Mutations in a minibinder against a Burkholderia alpha/beta hydrolase

The binder covers a patch of short helices and connecting loops on an alpha/beta hydrolase fold protein from the Burkholderia cepacia complex. This surface mixes aromatic and aliphatic side chains with charged ones, and the binder, a helical protein of 64 residues, meets it mainly through its first two helices. All structures and outcomes described here are computed, and no experiment supports them.

Target sequence: MLSRFLSLELGQVHYLSNDRSDLPALLLLHGNASSAASFDDLANALDGRFHLIALDFPGHGRSDRLSMPADAYAYSMEGLRDLLVKAIACLGLSDYSIAANSLGANIAAQALPSLHGLRALILMASIHSSGKDDFFSNVKPDAPSKTSLKPVFDEADIDVLTRAFIHPSRAGKPYARMARDLRESDGNFREQIVRFMALQHWPDEIALLARSTVPLLYIGGRDDAFIQHAFYRKLAQQVPQLDGRLLLLDNVSHVPHLEDASACARSIVEFAESLRSEAS

Starting binder sequence: MTVKSFLRFLEEIAENGIVLDDEEKRFLAKLDRFLFPDASEGDVERIHEKMKRDLGITDEYLNE

Predicted complex (target, then binder):
Amino acid sequence: MLSRFLSLELGQVHYLSNDRSDLPALLLLHGNASSAASFDDLANALDGRFHLIALDFPGHGRSDRLSMPADAYAYSMEGLRDLLVKAIACLGLSDYSIAANSLGANIAAQALPSLHGLRALILMASIHSSGKDDFFSNVKPDAPSKTSLKPVFDEADIDVLTRAFIHPSRAGKPYARMARDLRESDGNFREQIVRFMALQHWPDEIALLARSTVPLLYIGGRDDAFIQHAFYRKLAQQVPQLDGRLLLLDNVSHVPHLEDASACARSIVEFAESLRSEAS
Amino acid sequence: MTVKSFLRFLEEIAENGIVLDDEEKRFLAKLDRFLFPDASEGDVERIHEKMKRDLGITDEYLNE
């Protein structure tokens, strides 16, 4: 995939694309402290199937790091939803799907009322909450969640987080990618996202997903270090569309597309094909 | 966030006249335990005193 940039008012936003504008668009969204480059293997496995666009959120990968306090709002869930909508418009996407990991999936789910032209939403290793009150119960108590929100990562932090994000059976290239992304991420993003999680209204993501007519797929890791296993049953009960469309991958933790790109690609292709059959 | 930056955050909420609703108070009460599970008794006490004094986050929220 080739590097490209969007010039937005807040600054430069980097993305990777295969530039196959003759194919259906699939927008790829990373999670906290990750990058567009985490999708490289998934993009290779999906080659020839989609117009692939992998976005770097501000403070991540090759996108601009924002100035504090002047640009603090852009490091909030509200600001990231606005950025997602603007990026889609600037890319000229009027008919597209989204595959999004963790925090990226939260941004997409909260943005659903504004995502005009969205064909399908693929949620990857994410927690969805009705509001602030039910968030903490869905996180494993021994997860390194506090470490993942530190403004500065030392090498011990990076080791702990890499080992939590990536299943130990997937050590190697996924570890190196995750560690690099952690080192390069803007700690100001993590500082501001926590402040705004406390002060901004949380859209009811469960209600938004349950009421949506957009086809949904969930891909999680069976061994996710952050997500309580009980969450998956609750999600399928609360969002009936996901009954039969909630897949847990063996030997995968929190970043399925980086840990097992082939399994994610097969699941995405199978899902897309099922939607074409139903529409015809 | 560090303990120091979290205390500054609580001060800024009060200084800016932000009025917290019940959901926001419950979230902040859980957030300090989530972020700082290994904080010293002194740090915990400083955080809780600021929450109670300045933000109306009473023991009912903190003991929930």

In the starting model, binder Phe9 and Ile13 lie against target Leu199, while binder Ser5 and Glu12 pair with target Glu191 and Arg195. The second helix lays Phe27, Lys30, Leu31 and Phe34 along target Phe136. Salt bridges join binder Arg26 to target Asp133 and binder Asp38 to target Lys146. Each mutant is made from, and compared with, the best design so far, called the reference.

1. If Glu23 to Gln, Glu24 to Ser and Phe34 to Leu are tested together, the mutant should come out far behind the reference. Binder Glu23 hydrogen-bonds to the backbone of target Lys132, whereas Gln only rests against that residue. The smaller Leu34 still touches target Phe136 and Ser145 but no longer reaches Val139. Ser24 gains hydrogen bonds to target Lys132 and the Ala198 backbone, yet the binder's amino terminus loosens, with Met1 and Ser5 losing their bonds to target Leu149 and Glu191. The losses seem to outweigh the gains, though no single mutation can be blamed. The starting design remains the reference.

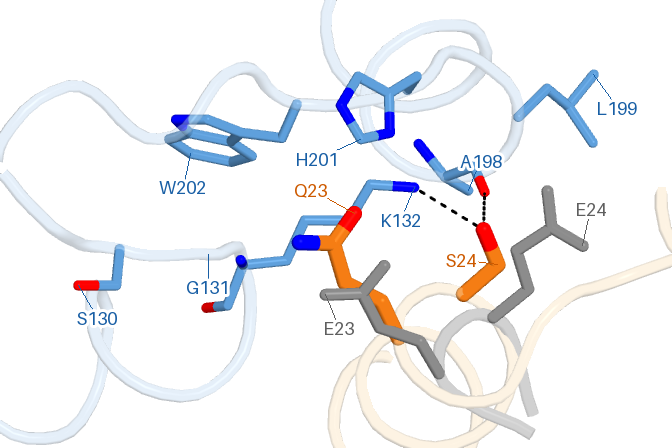
Binder Glu23 to Gln and Glu24 to Ser near target Lys132, Ala198 and Leu199, with old side chains in gray, new ones in orange and target residues in blue. Each close-up shows one of several predicted models, with close polar atoms joined by dashes; the text follows the consensus of the predictions, so the two can differ.

2. Per the model, Leu62 to Ile probably does not alter affinity for the target. The position lies in the binder's fourth helix, and neither isomer makes lasting contact with the target. The mutation is not kept.

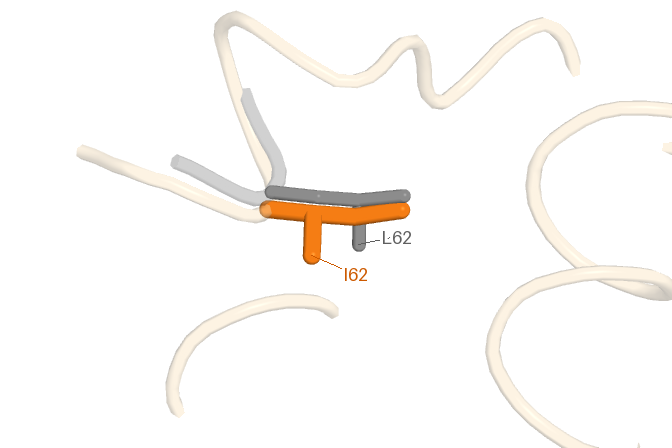
Binder Leu62 to Ile, with no target residue near enough to draw.

3. Should the binder carry Met1 to Ala, Glu24 to Gln and Leu35 to Tyr, its predicted affinity will fall. Binder Met1 lies against target Glu191, Val194 and Arg195 and forms a backbone hydrogen bond with Leu149, all of which Ala gives up. Gln24 bonds to the backbone of target Leu199, and Tyr35 reaches target Leu149, Pro151 and Val194, where Leu makes only glancing contact. Binder Leu31, however, leaves target Phe136. Loss of the methionine anchor is a plausible cause, although the bulkier tyrosine may also shift the second helix. The reference stands.

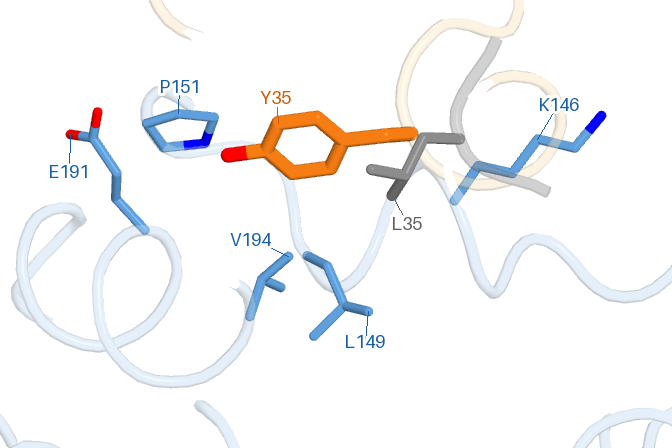
Binder Leu35 to Tyr beside target Lys146, Leu149, Pro151 and Val194.

4. Tested alone, Glu24 to Thr should come out ahead of the reference. In the binder's second helix, Glu24 only grazes target Lys132, Ala198 and Leu199, whereas Thr forms a hydrogen bond with Lys132. A short hydroxyl side chain probably suits this spot better than a long, flexible acid that finds no firm partner. Ser24 also bonds to Lys132 in mutant 1, so such a bond evidently cannot make up for losses elsewhere. Thr24 is carried forward in the new reference.

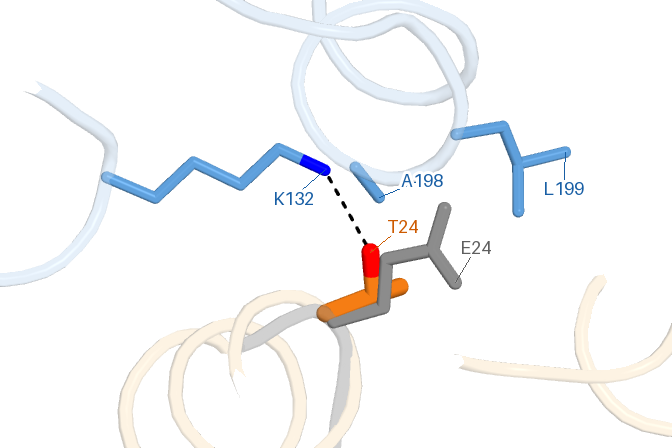
Binder Glu24 to Thr beside target Lys132, Ala198 and Leu199.

5. According to the model, Lys30 to Gln probably leaves affinity unchanged. Both side chains rest against target Phe136, which suggests that this contact depends on their methylene groups more than on a positive charge. Binder Leu31 gains a contact with target Val194, without evident benefit, and Lys30 stays.

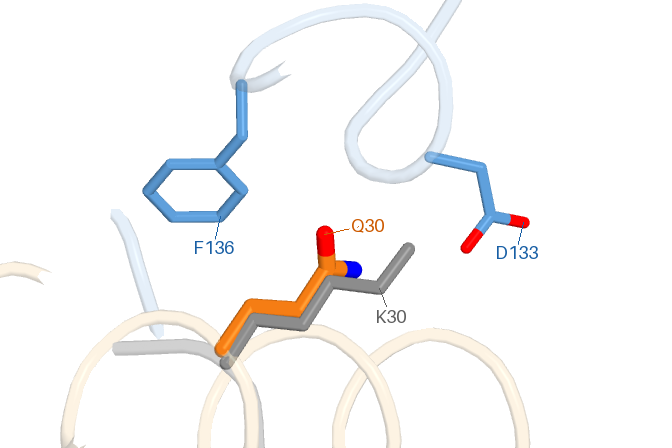
Binder Lys30 to Gln near target Asp133 and Phe136.

6. Should the binder carry Arg46 to Glu, its predicted affinity will hold steady. The mutation reverses a charge in the third helix, but neither residue engages the target. The reference is unchanged.

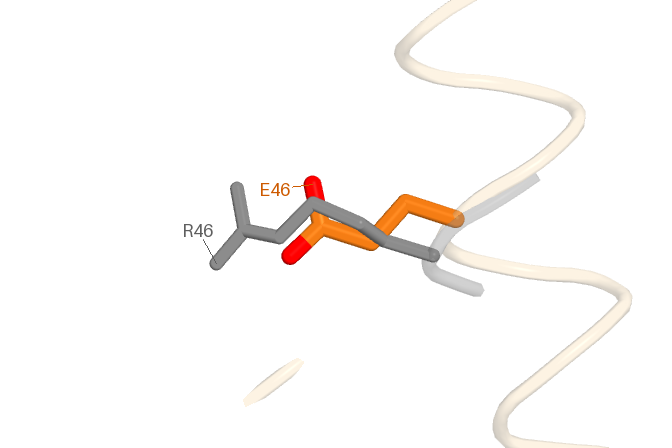
Binder Arg46 to Glu, with no target residue within drawing range.

7. If Ala14 to Lys, Asp32 to His and Glu64 to Gln are combined, the mutant should come out ahead of the reference. These positions lie in the binder's first helix, second helix and carboxyl terminus, and none contacts the target consistently before or after, so the contacts do not explain the gain. Together the mutations make the binder less negative, which might affect its fold or its long-range electrostatics, but that is conjecture and none can be credited individually. All three join Thr24 in the new reference.

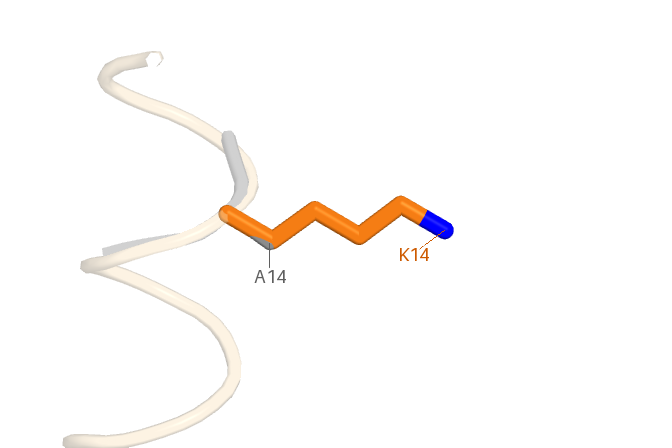
Binder Ala14 to Lys, with no target residue close enough to show.

8. Per the model, Lys30 to Gln on this new background probably has no effect on affinity. Gln again takes the place of Lys against target Phe136, in agreement with mutant 5, and is not adopted.

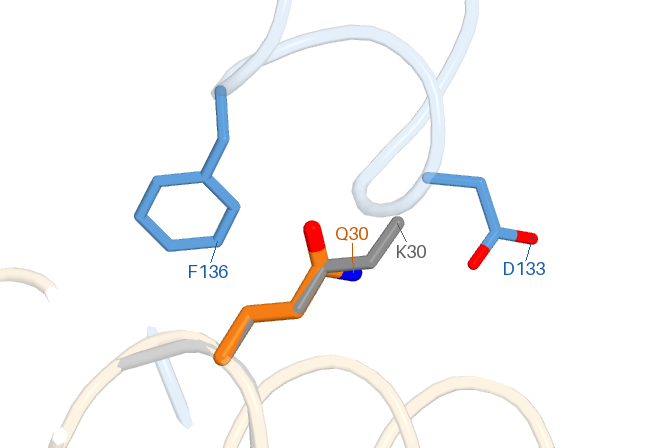
Binder Lys30 to Gln, shown with target Asp133 and Phe136.

9. With Met51 to Phe, the binder's affinity is expected to stay as it is. This third-helix position has no stable contact with the target, and an aromatic ring creates none. Met51 is retained.

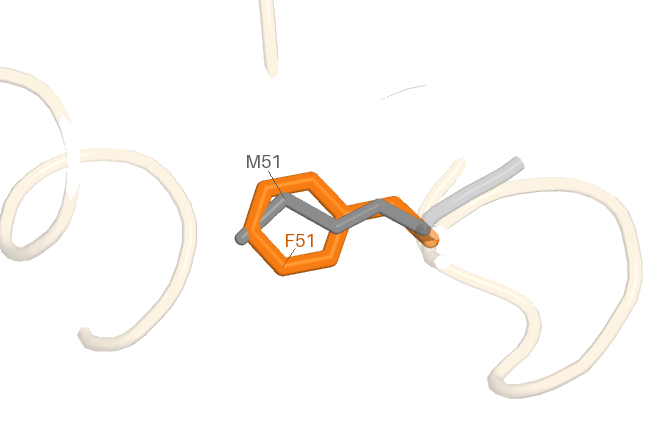
Binder Met51 to Phe, with no target residue near enough to appear.

10. If Glu11 to Arg, Val19 to Glu and Lys30 to Gln are tested together, they should come out level with the reference. Binder position 11, in the first helix, and position 19, in the following loop, stay clear of the target despite their altered charges. Gln30 preserves the contact with target Phe136. None of these mutations is kept.

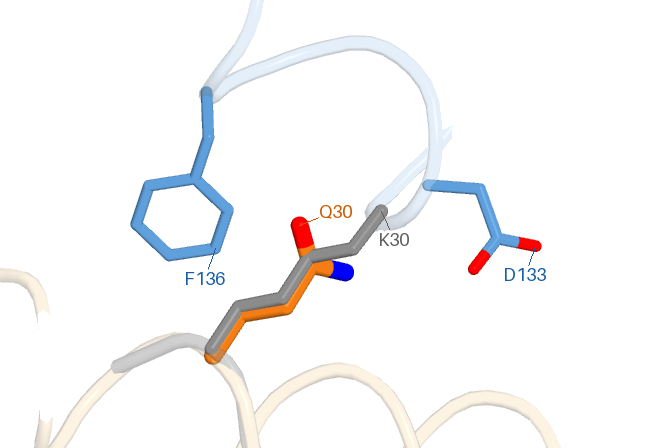
Binder Lys30 to Gln next to target Asp133 and Phe136.

11. Per the model, the combination of Glu23 to Ile, Phe27 to Tyr and Lys30 to Phe probably lowers affinity sharply. Ile23 still touches target Lys132, but its hydrocarbon side chain cannot bond to the backbone as Glu does. Binder Phe27 sits among target Lys132, Phe136, Met197, Ala198 and Trp202, and Tyr loses Met197, perhaps because its hydroxyl fits poorly in this largely nonpolar site. Phe30 keeps the contact with target Phe136.

The disturbance spreads along the helix: binder Thr24 loses its bond to target Lys132, and binder Leu28 and Leu31 separate from target Ala198 and Phe136, although binder Phe34 newly touches target Lys146. The individual effects cannot be separated, but this mutant shares with mutant 1 both the lost Glu23 hydrogen bond and a large predicted decline. The reference stands.

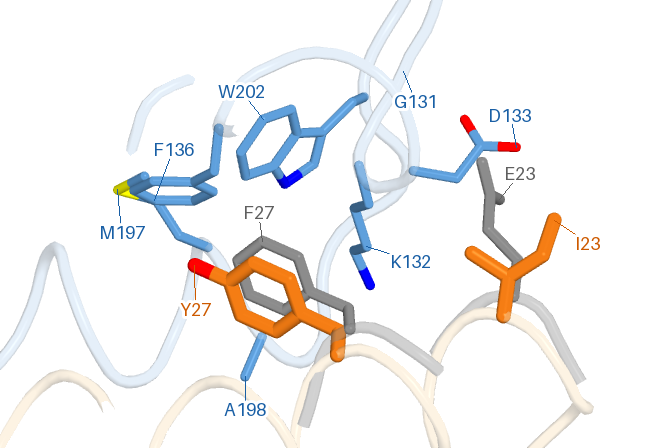
Binder Phe27 to Tyr and Glu23 to Ile among target Lys132, Asp133, Phe136, Met197, Ala198 and Trp202.

12. Should the binder carry Lys50 to Leu, its modelled affinity will remain about the same. As at positions 46 and 51 of the third helix, neither the old nor the new side chain engages the target. Lys50 stays.

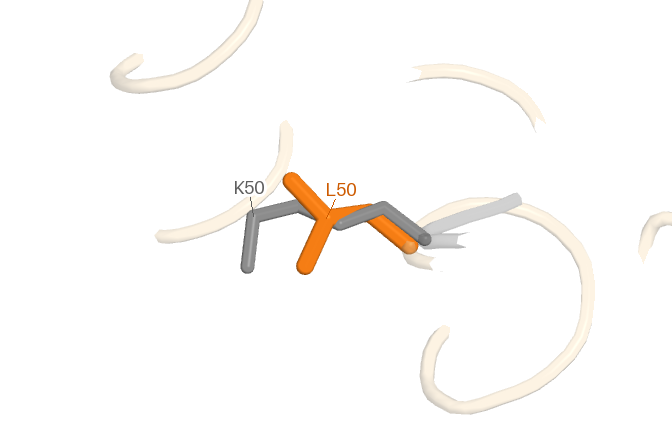
Binder Lys50 to Leu, with no target residue close enough to draw.

13. If Val19 to Glu, Lys30 to Gln and Arg33 to Lys are tested together, the mutant should finish even with the reference. Gln30 once more lies against target Phe136. Position 33 belongs to the binder's second helix but, like position 19, makes no persistent contact with either side chain. The mutations are not carried forward.

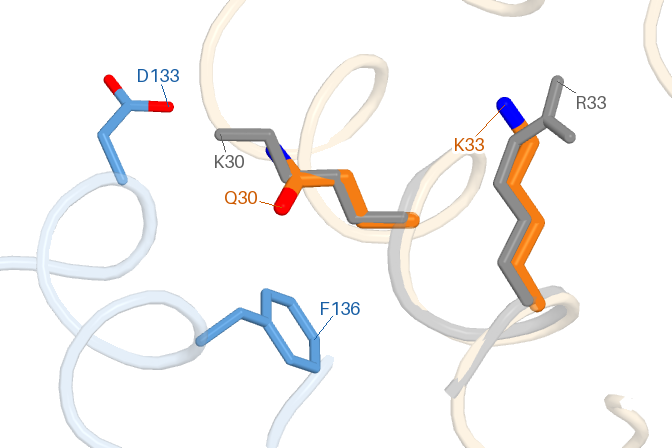
Binder Lys30 to Gln and Arg33 to Lys, with target Asp133 and Phe136.

14. Per the model, Ser5 to Tyr, Arg26 to Gly and Phe27 to Leu together probably reduce affinity greatly. The mutant cannot be placed reliably on the target, so its contacts are unknown. In the reference, binder Ser5 bonds to target Glu191, Arg26 pairs with target Asp133, and Phe27 occupies the site beside target Trp202. Gly cannot form the salt bridge and tends to destabilize helices, Leu offers less surface than Phe, and Tyr may be too large to replace Ser. Any of these could contribute, and the reference is retained.

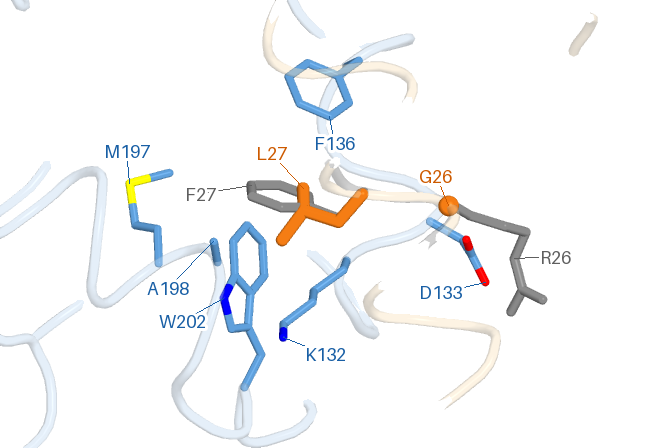
Binder Phe27 to Leu and Arg26 to Gly, overlaid on the earlier design's pose near target Lys132, Asp133, Phe136, Met197, Ala198 and Trp202.

The best design overall is mutant 7, which differs from the start by Ala14 to Lys, Glu24 to Thr, Asp32 to His and Glu64 to Gln. It is predicted to bind far better than the starting design, and its interface is modelled with confidence. It retains the original contacts and adds the Thr24 hydrogen bond, while binder Ile18 and Leu35 now rest against target Leu199 and Leu149, respectively.

Final binder sequence: MTVKSFLRFLEEIKENGIVLDDETKRFLAKLHRFLFPDASEGDVERIHEKMKRDLGITDEYLNQ

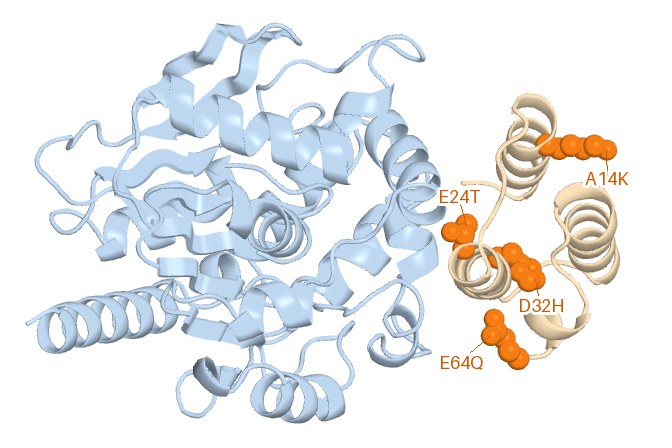
The whole final complex, with the target in pale blue, the binder in pale orange and side chains that differ from the start as orange spheres.

For this target, the predictions favor a nonpolar interface edged with specific polar contacts. The best design places Phe27 between target Phe136, Met197 and Trp202, Leu31 and Phe34 along target Phe136, Phe9 and Ile13 against target Leu199, and Met1 against target Val194. At the edge, it keeps Ser5 for target Glu191, and Glu12, Arg26 and Asp38 as charge partners for target Arg195, Asp133 and Lys146. Target Lys132 appears best served by Glu at binder position 23, despite the like charge of target Asp133 nearby, and by a short hydroxyl side chain at position 24, where Thr gives the only gain traceable to a single mutation.

Binder position 30 accepts Lys or Gln, and single mutations in the third and fourth helices make little predicted difference. The changes at positions 14, 32 and 64 are favored as a group, for reasons unknown. The predictions argue against shortening Met1, Arg26 or Phe34, enlarging Ser5, or replacing Glu23 or Phe27, with the caution that each of these was tested only alongside other mutations.